Recognition of an Mrr-like domain by a helical minibinder

A surface that mixes aromatic rings with charged side chains poses a double problem: a partner must cover the rings while leaving the neighboring polar groups with water or other hydrogen-bonding partners. The target here, a Microbacteriaceae protein containing a restriction system Mrr-like N-terminal domain, presented such a surface to a 93-residue minibinder. Nothing was tested at the bench, and all structures and changes in binding were computed.

Target sequence: MADRSEFRVFVVEALRALGGSATVLDATKHVWQVHEADLRQSGDLFYTWQYDIRWAAQYLRNNGYLKPVNRDRNHPWELTNAGWEVDVRTLQAPTRGNGER

Starting binder sequence: NKKLEEKLKILEELSKKYEVLKERYENGEDAKEILKELREIRKKIMEILEDDEMLEFFLAENADENNPIAQKILINMSGTFYLVAKIEEILAQ

A model of the two together, with the target as the first chain:
């Protein structure tokens, strides 16, 4: 099962797998391809996850792991050097842990 | 695809109904009655997205950050689930 705090990890992992930069579409497709089974078993998150990962991306930008949004439309999500290097376990909320409801 | 576009229009209508219900809830109207109506919207969203073809179509539409209709549907569809959960939690206490 997926938990909302895991979406920060999912975004970083997707972008790393896609070469450090991806369109929102390609990043969300990667998250779906890797995590579909968990998402289908996660109750309401099955319906909300596409919105939730946008908030995860904003958290990552605010903390220096994704590059700022510039003035271009359909701006891709891009890892910074810090985003490439971060231990993803540090991105999850401590009280929620990894994986379980 | 004309069938998928029709279902997207239904999601847009549900999005507008959610906005009205959210405003009524914020204005202090009866939470149990609001919850009843929100659960109907949630059920219809679930029925539409049980079709894998529609799910894939919706994923592609939502990825276009410059499509204001799709972005509003994404926000309000998710908001429907959030508001139901919030009200249910409050009423359970």
């Amino acid at each position: 099962m997926a938990d909302r705090s895991e979406f920060r990890v999912f975004v970083v992992e997707a972008l790393r797998a896609l070469g450090g930069s991806a369109t929102v579409l390609d990043a969300t497709k990667h998250v779906w391809q890797v995590h579909e089974a968990d998402l289908r078993q996660s109750g309401d998150l099955f319906y909300t996850w596409q919105y939730d990962i946008r908030w995860a991306a904003q958290y990552l930008r605010n903390n220096g792991y994704l590059k700022p949004v510039n003035r271009d439309r359909n701006h891709p999500w891009e890892l910074t050097n810090a985003g490439w290097e971060v231990d993803v376990r540090t991105l999850q909320a401590p009280t929620r842990g990894n994986g379980e409801r | 695809n004309k069938k998928l576009e029709e279902k997207l229009k239904i999601l847009e209508e549900l999005s507008k109904k959610y906005e009205v219900l959210k405003e009524r809830y914020e204005n202090g109207e009866d939470a149990k009655e609001i919850l009843k109506e929100l659960r109907e919207i949630r059920k219809k969203i679930m029925e539409i997205l049980e079709d894998d073809e529609m799910l894939e179509f919706f994923l592609a539409e939502n990825a276009d950050e410059n499509n204001p209709i799709a972005q509003k549907i994404l926000i309000n569809m998710s908001g429907t689930f959030y508001l139901v959960a919030k009200i249910e939690e409050i009423l359970a206490q």

In the starting model, binder helix 2 touched target Y47, helix 3 ran across target W32, F46, W49 and Q50, and helix 4 covered target Y47, T48 and Y51. Each variant was made from and compared with the template, the best design up to that point, which at first was the starting binder. Substitutions always refer to the binder.

1. The variant E50L/L59H was predicted to bind much more weakly. Binder E50, in helix 2, had no persistent contact, whereas L59, in helix 3, rested against target W32, W49 and Q50. The variant could not be placed reliably on the target. A polar imidazole may have suited that aromatic patch poorly, although the two substitutions were not separated.

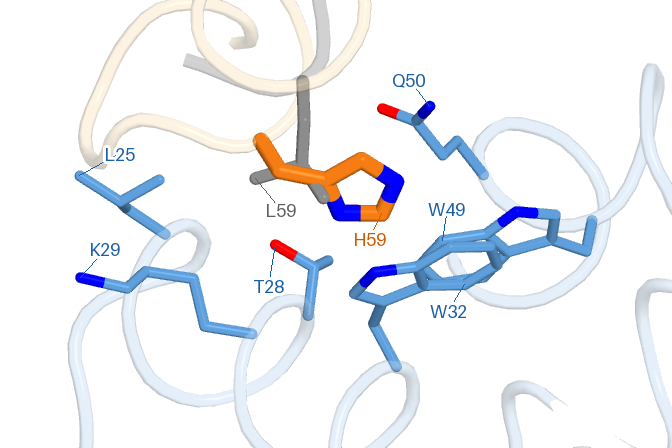
L59H laid onto the template's pose near target W32, W49 and Q50, with the old side chain gray, the new one orange and target residues blue. In every panel, a dashed line is a polar contact in that particular model; only those that persist from model to model count as bonds in the text.

2. F81P was strongly disfavored by the calculation. Binder F81, in helix 4, had lain against target D44, Y47 and T48, and no dependable complex emerged with proline. Proline lacks both the aromatic ring and a backbone amide hydrogen, so lost packing and a disturbed helix were both plausible causes.

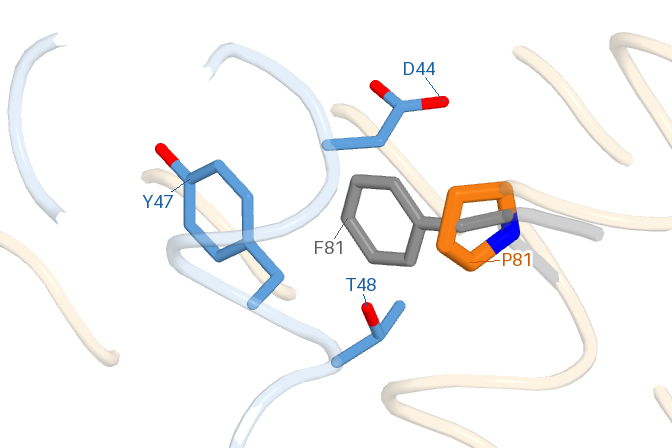
F81P superimposed on the template's pose, with target D44, Y47 and T48.

3. M46V/F81R gave a far poorer predicted binder. Binder M46, in helix 2, and F81 had both touched target Y47, and the variant's binding geometry was uncertain. A short branched residue and a charged one probably covered that ring less well, but their shares of the loss were unknown.

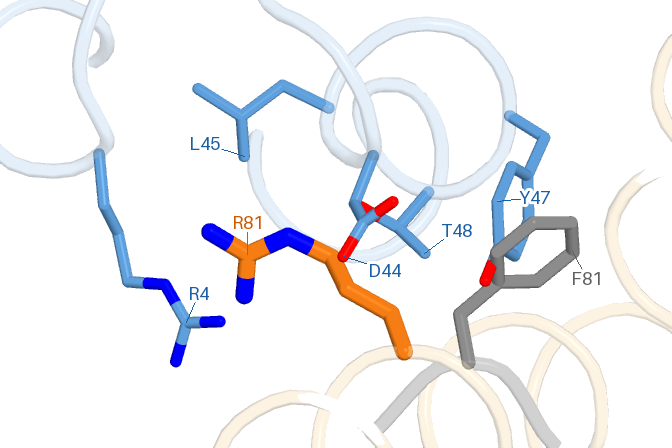
F81R with target R4, D44, Y47 and T48.

4. With F81V, the binder underperformed severely in silico. No trustworthy arrangement replaced the contacts of phenylalanine with target D44, Y47 and T48. Because valine is nonpolar and retains the backbone amide hydrogen, the result suggested that hydrophobicity alone was insufficient and that the ring's size and shape mattered.

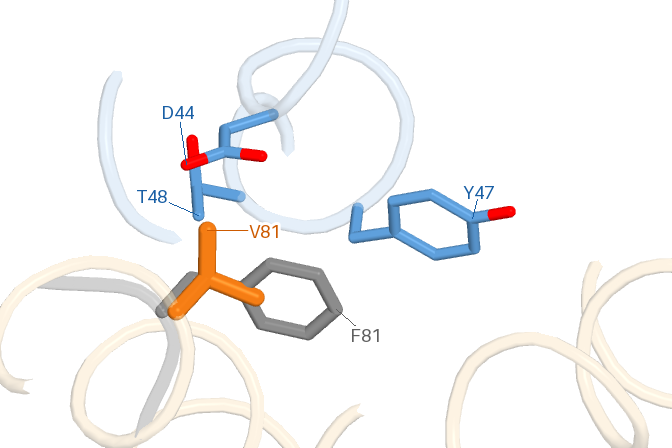
F81V overlaid on the template's pose beside target D44, Y47 and T48.

5. M46L was predicted to bind much worse. Methionine had leaned on target Y47, while the leucine variant had no well-defined position on the target. The two side chains are similar in size and hydrophobicity, so the contact may have depended on methionine's flexible, unbranched reach.

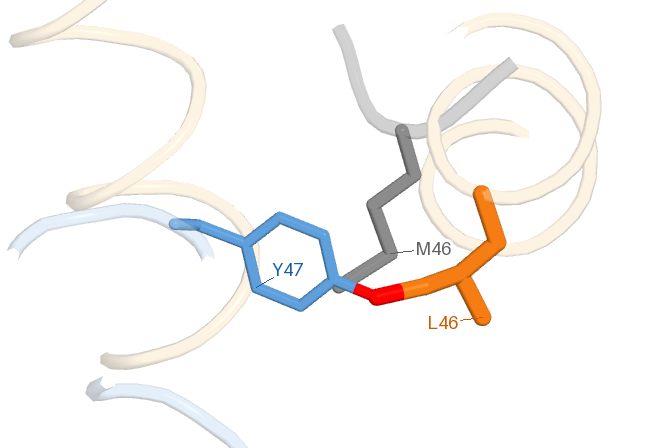
M46L beside target Y47.

6. The substitution M46Y made a poorer predicted binder. Tyrosine kept the contact with target Y47 and added a hydrogen bond to target D44, so the contacts did not explain the loss. One possibility was that the rigid ring fitted less comfortably than methionine, while the new bond merely replaced one to water.

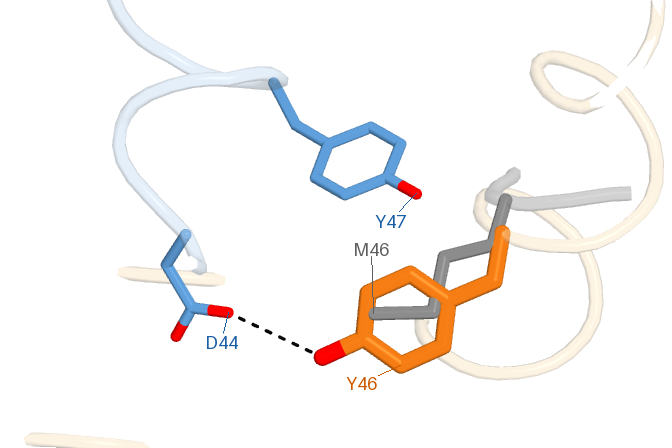
M46Y with target D44 and Y47.

7. For A63T/Y82K, predicted binding was far weaker. Binder A63, in helix 3, had sat against target L25, while Y82, in helix 4, had contacted target T48 and Y51 and hydrogen-bonded to target D52. The variant yielded no reliable complex. Added bulk at the first position or loss of the phenol at the second could have been responsible.

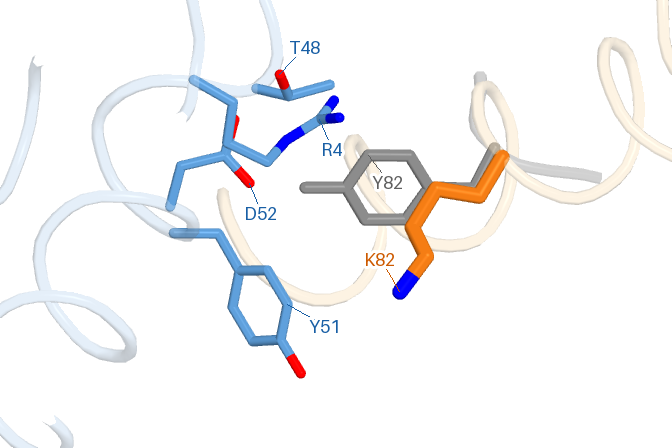
Y82K laid onto the template's pose among target R4, T48, Y51 and D52.

8. E50Q/I75N was heavily disfavored by the calculation. Binder E50 had no regular partner, but I75, in helix 4, had rested on target Y51. The variant's placement was unresolved. Putting a polar amide against that ring seemed the likelier cause, though it was not tested alone.

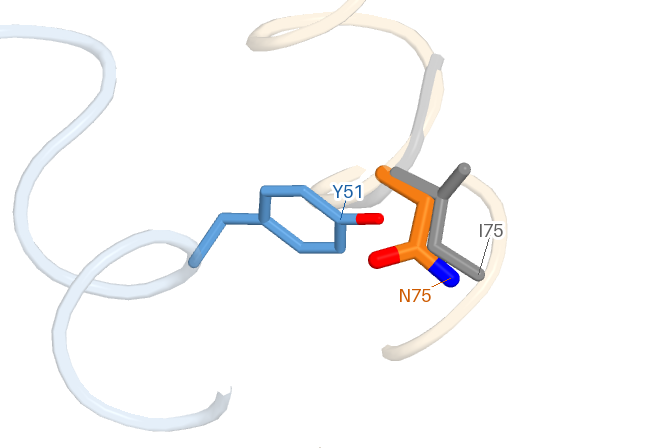
I75N superimposed on the template's pose next to target Y51.

9. The pair L59H/N66Y was predicted to bind far worse. It altered both the leucine facing target W32, W49 and Q50 and a binder loop residue touching target R73, and left no credible binding mode. Histidine at binder position 59 again accompanied a large loss, but again alongside another substitution.

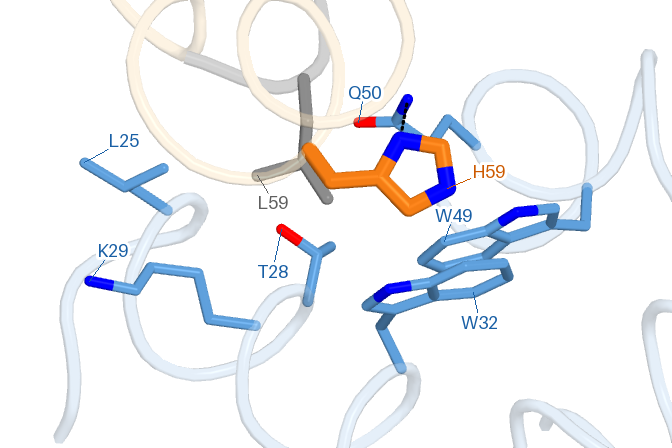
L59H with target T28, W32, W49 and Q50.

10. N66I underperformed by a wide margin in silico. The loop asparagine had lain against target R73, and the isoleucine variant could not be positioned with confidence. Asparagine adopts backbone conformations that are costly for most residues, so both isoleucine and the earlier tyrosine may have disturbed the loop.

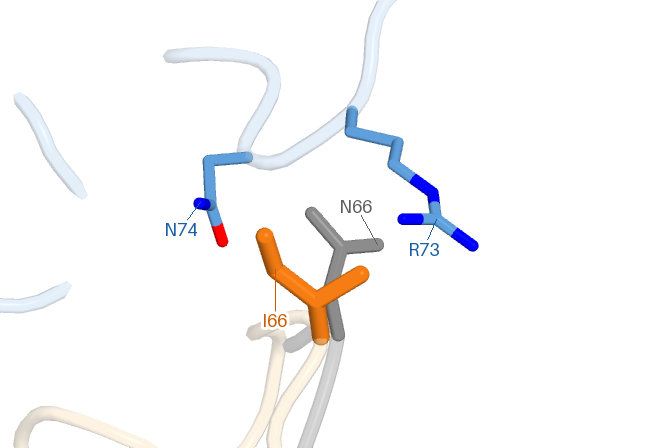
N66I overlaid on the template's pose near target R73 and N74.

11. E56D/A63E produced a much poorer predicted binder. Within binder helix 3, E56 had made no lasting contact and A63 had touched target L25. The new contacts could not be established. Glutamate may have been too large for the space that alanine occupied, and aspartate may also have weakened the helix.

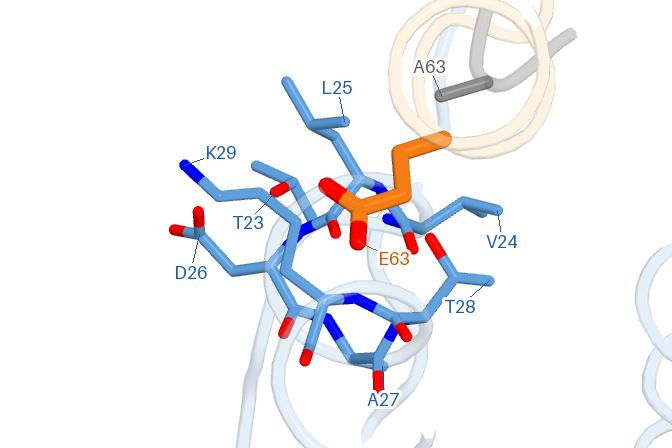
A63E laid onto the template's pose beside target V24, L25 and T28.

12. The variant N62S/E65Q was predicted to bind more tightly and became the template. Like asparagine, serine in helix 3 hydrogen-bonded to target Q50 and, through its backbone, to target R54. In the adjoining loop, glutamine gave up glutamate's salt bridge to target R54 and lay against target R73. The smaller serine may have made the same bonds with less strain, but neither substitution could be credited alone.

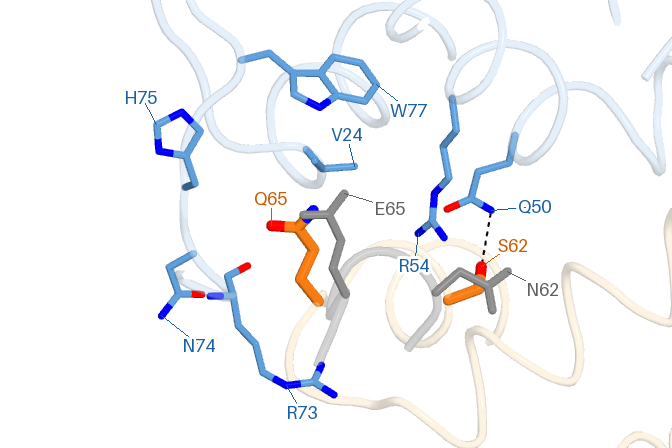
N62S/E65Q with target Q50, R54, R73 and N74.

13. A63T/Y82K, now made on this template, was predicted to bind much more weakly. Threonine touched target T28 as well as L25. Lysine kept the contact with target T48 and formed a salt bridge to target D52, but lost target Y51 and brought its positive charge near target R4. The new ion pair apparently did not offset the lost aromatic packing, the repulsion or any crowding by threonine.

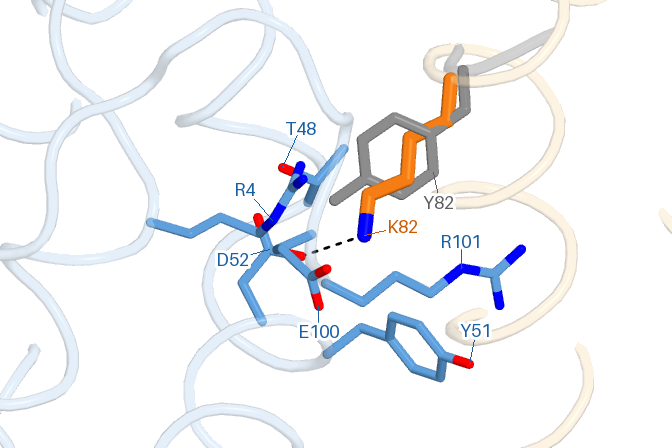
Y82K among target R4, T48, Y51 and D52.

14. A63L/Y82E was sharply disfavored by the calculation. No dependable complex succeeded the template's contacts with target L25, T48, Y51 and D52. Leucine may have crowded target L25, while glutamate removed the ring and would have placed negative charge near target D52. Either could have accounted for the loss.

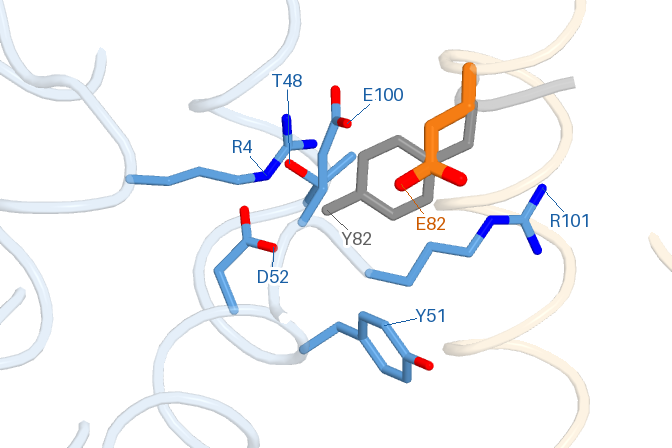
Y82E with target R4, T48, Y51 and D52.

15. With D52L/E56R, the design was a far poorer predicted binder. In the template's helix 3, D52 had formed a salt bridge with target R40, and E56 had accepted a hydrogen bond from target W32. The variant's orientation was uncertain. Neither new side chain could stand in for a carboxylate, so losing one or both polar links probably contributed.

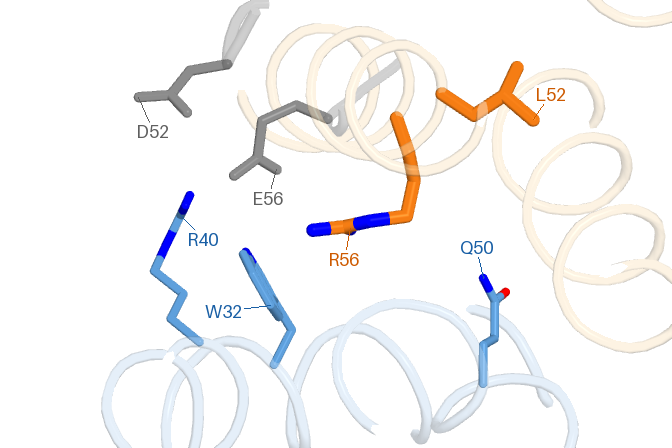
D52L/E56R superimposed on the template's pose, with target W32, R40 and Q50.

16. Q65E/S78A outperformed the template in silico and was carried forward. The restored loop glutamate touched target N74 rather than R73, without regaining its salt bridge. Alanine, in helix 4, kept serine's contacts with target T48 and Y51, and binder L59 now also reached target T28. Alanine favors helices and has no hydroxyl to desolvate, which may have helped, although its effect was not isolated.

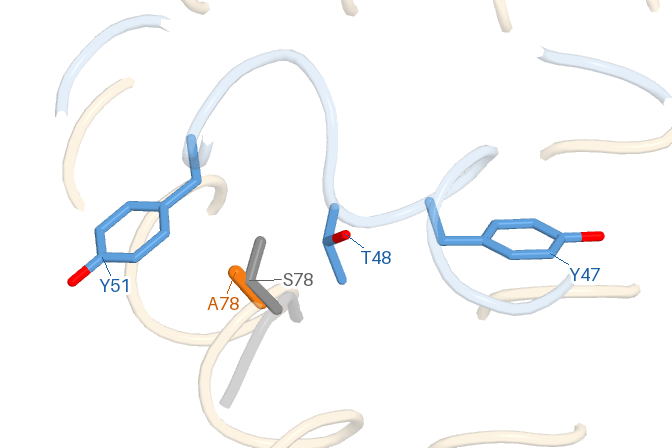
S78A beside target Y47, T48 and Y51.

17. L55Y was predicted to bind better and was retained. In helix 3, tyrosine preserved leucine's packing against target W32 and F46 and added hydrogen bonds to target W49 and the backbone of target F46. Elsewhere, binder M77 met target Y47, and binder E56 came near the like charge of target E36. A ring that both packed and satisfied polar groups appeared to outweigh that possible repulsion.

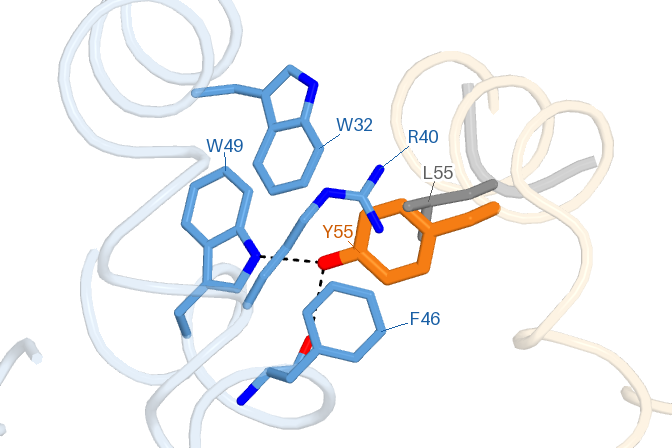
L55Y with target W32, R40, F46 and W49.

Variant 17 was the best design overall and was predicted to bind far better than the starting binder, in a confidently modelled complex. Because binder position 65 had returned to glutamate, the net difference was L55Y/N62S/S78A.

Final binder sequence: NKKLEEKLKILEELSKKYEVLKERYENGEDAKEILKELREIRKKIMEILEDDEMYEFFLAESADENNPIAQKILINMAGTFYLVAKIEEILAQ

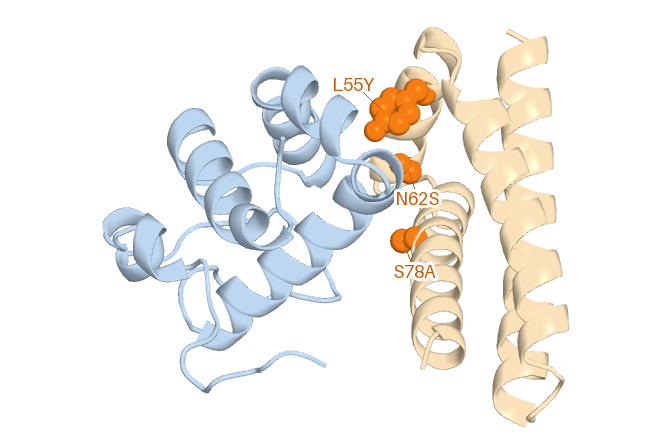
The final complex, with the target pale blue, the binder pale orange and side chains that differ from the start as orange spheres.

The predictions favored a binder that closely covered both aromatic patches of the target. Around target Y47, T48 and Y51, this meant flexible M46, aromatic F81 and Y82, nonpolar I75 and small A78 on the binder, supported by L49, L74 and M77, which were not varied. Around target W32, F46 and W49, it meant aliphatic L59 and the phenol of Y55. Among polar links, the favored design joined binder S62 to target Q50 and R54, binder D52 to target R40, and binder Y82 to target R4 and D52.

The calculations disfavored every replacement tried for binder M46, F81 and the loop residue N66. On the less direct evidence of paired substitutions, they also argued against enlarging binder A63, making L59 or I75 polar, putting a charge in place of Y82, or removing the acidic pair D52 and E56. An added hydrogen bond or salt bridge did not by itself ensure better predicted binding, and seemed useful only when the side chain carrying it also fitted the surface.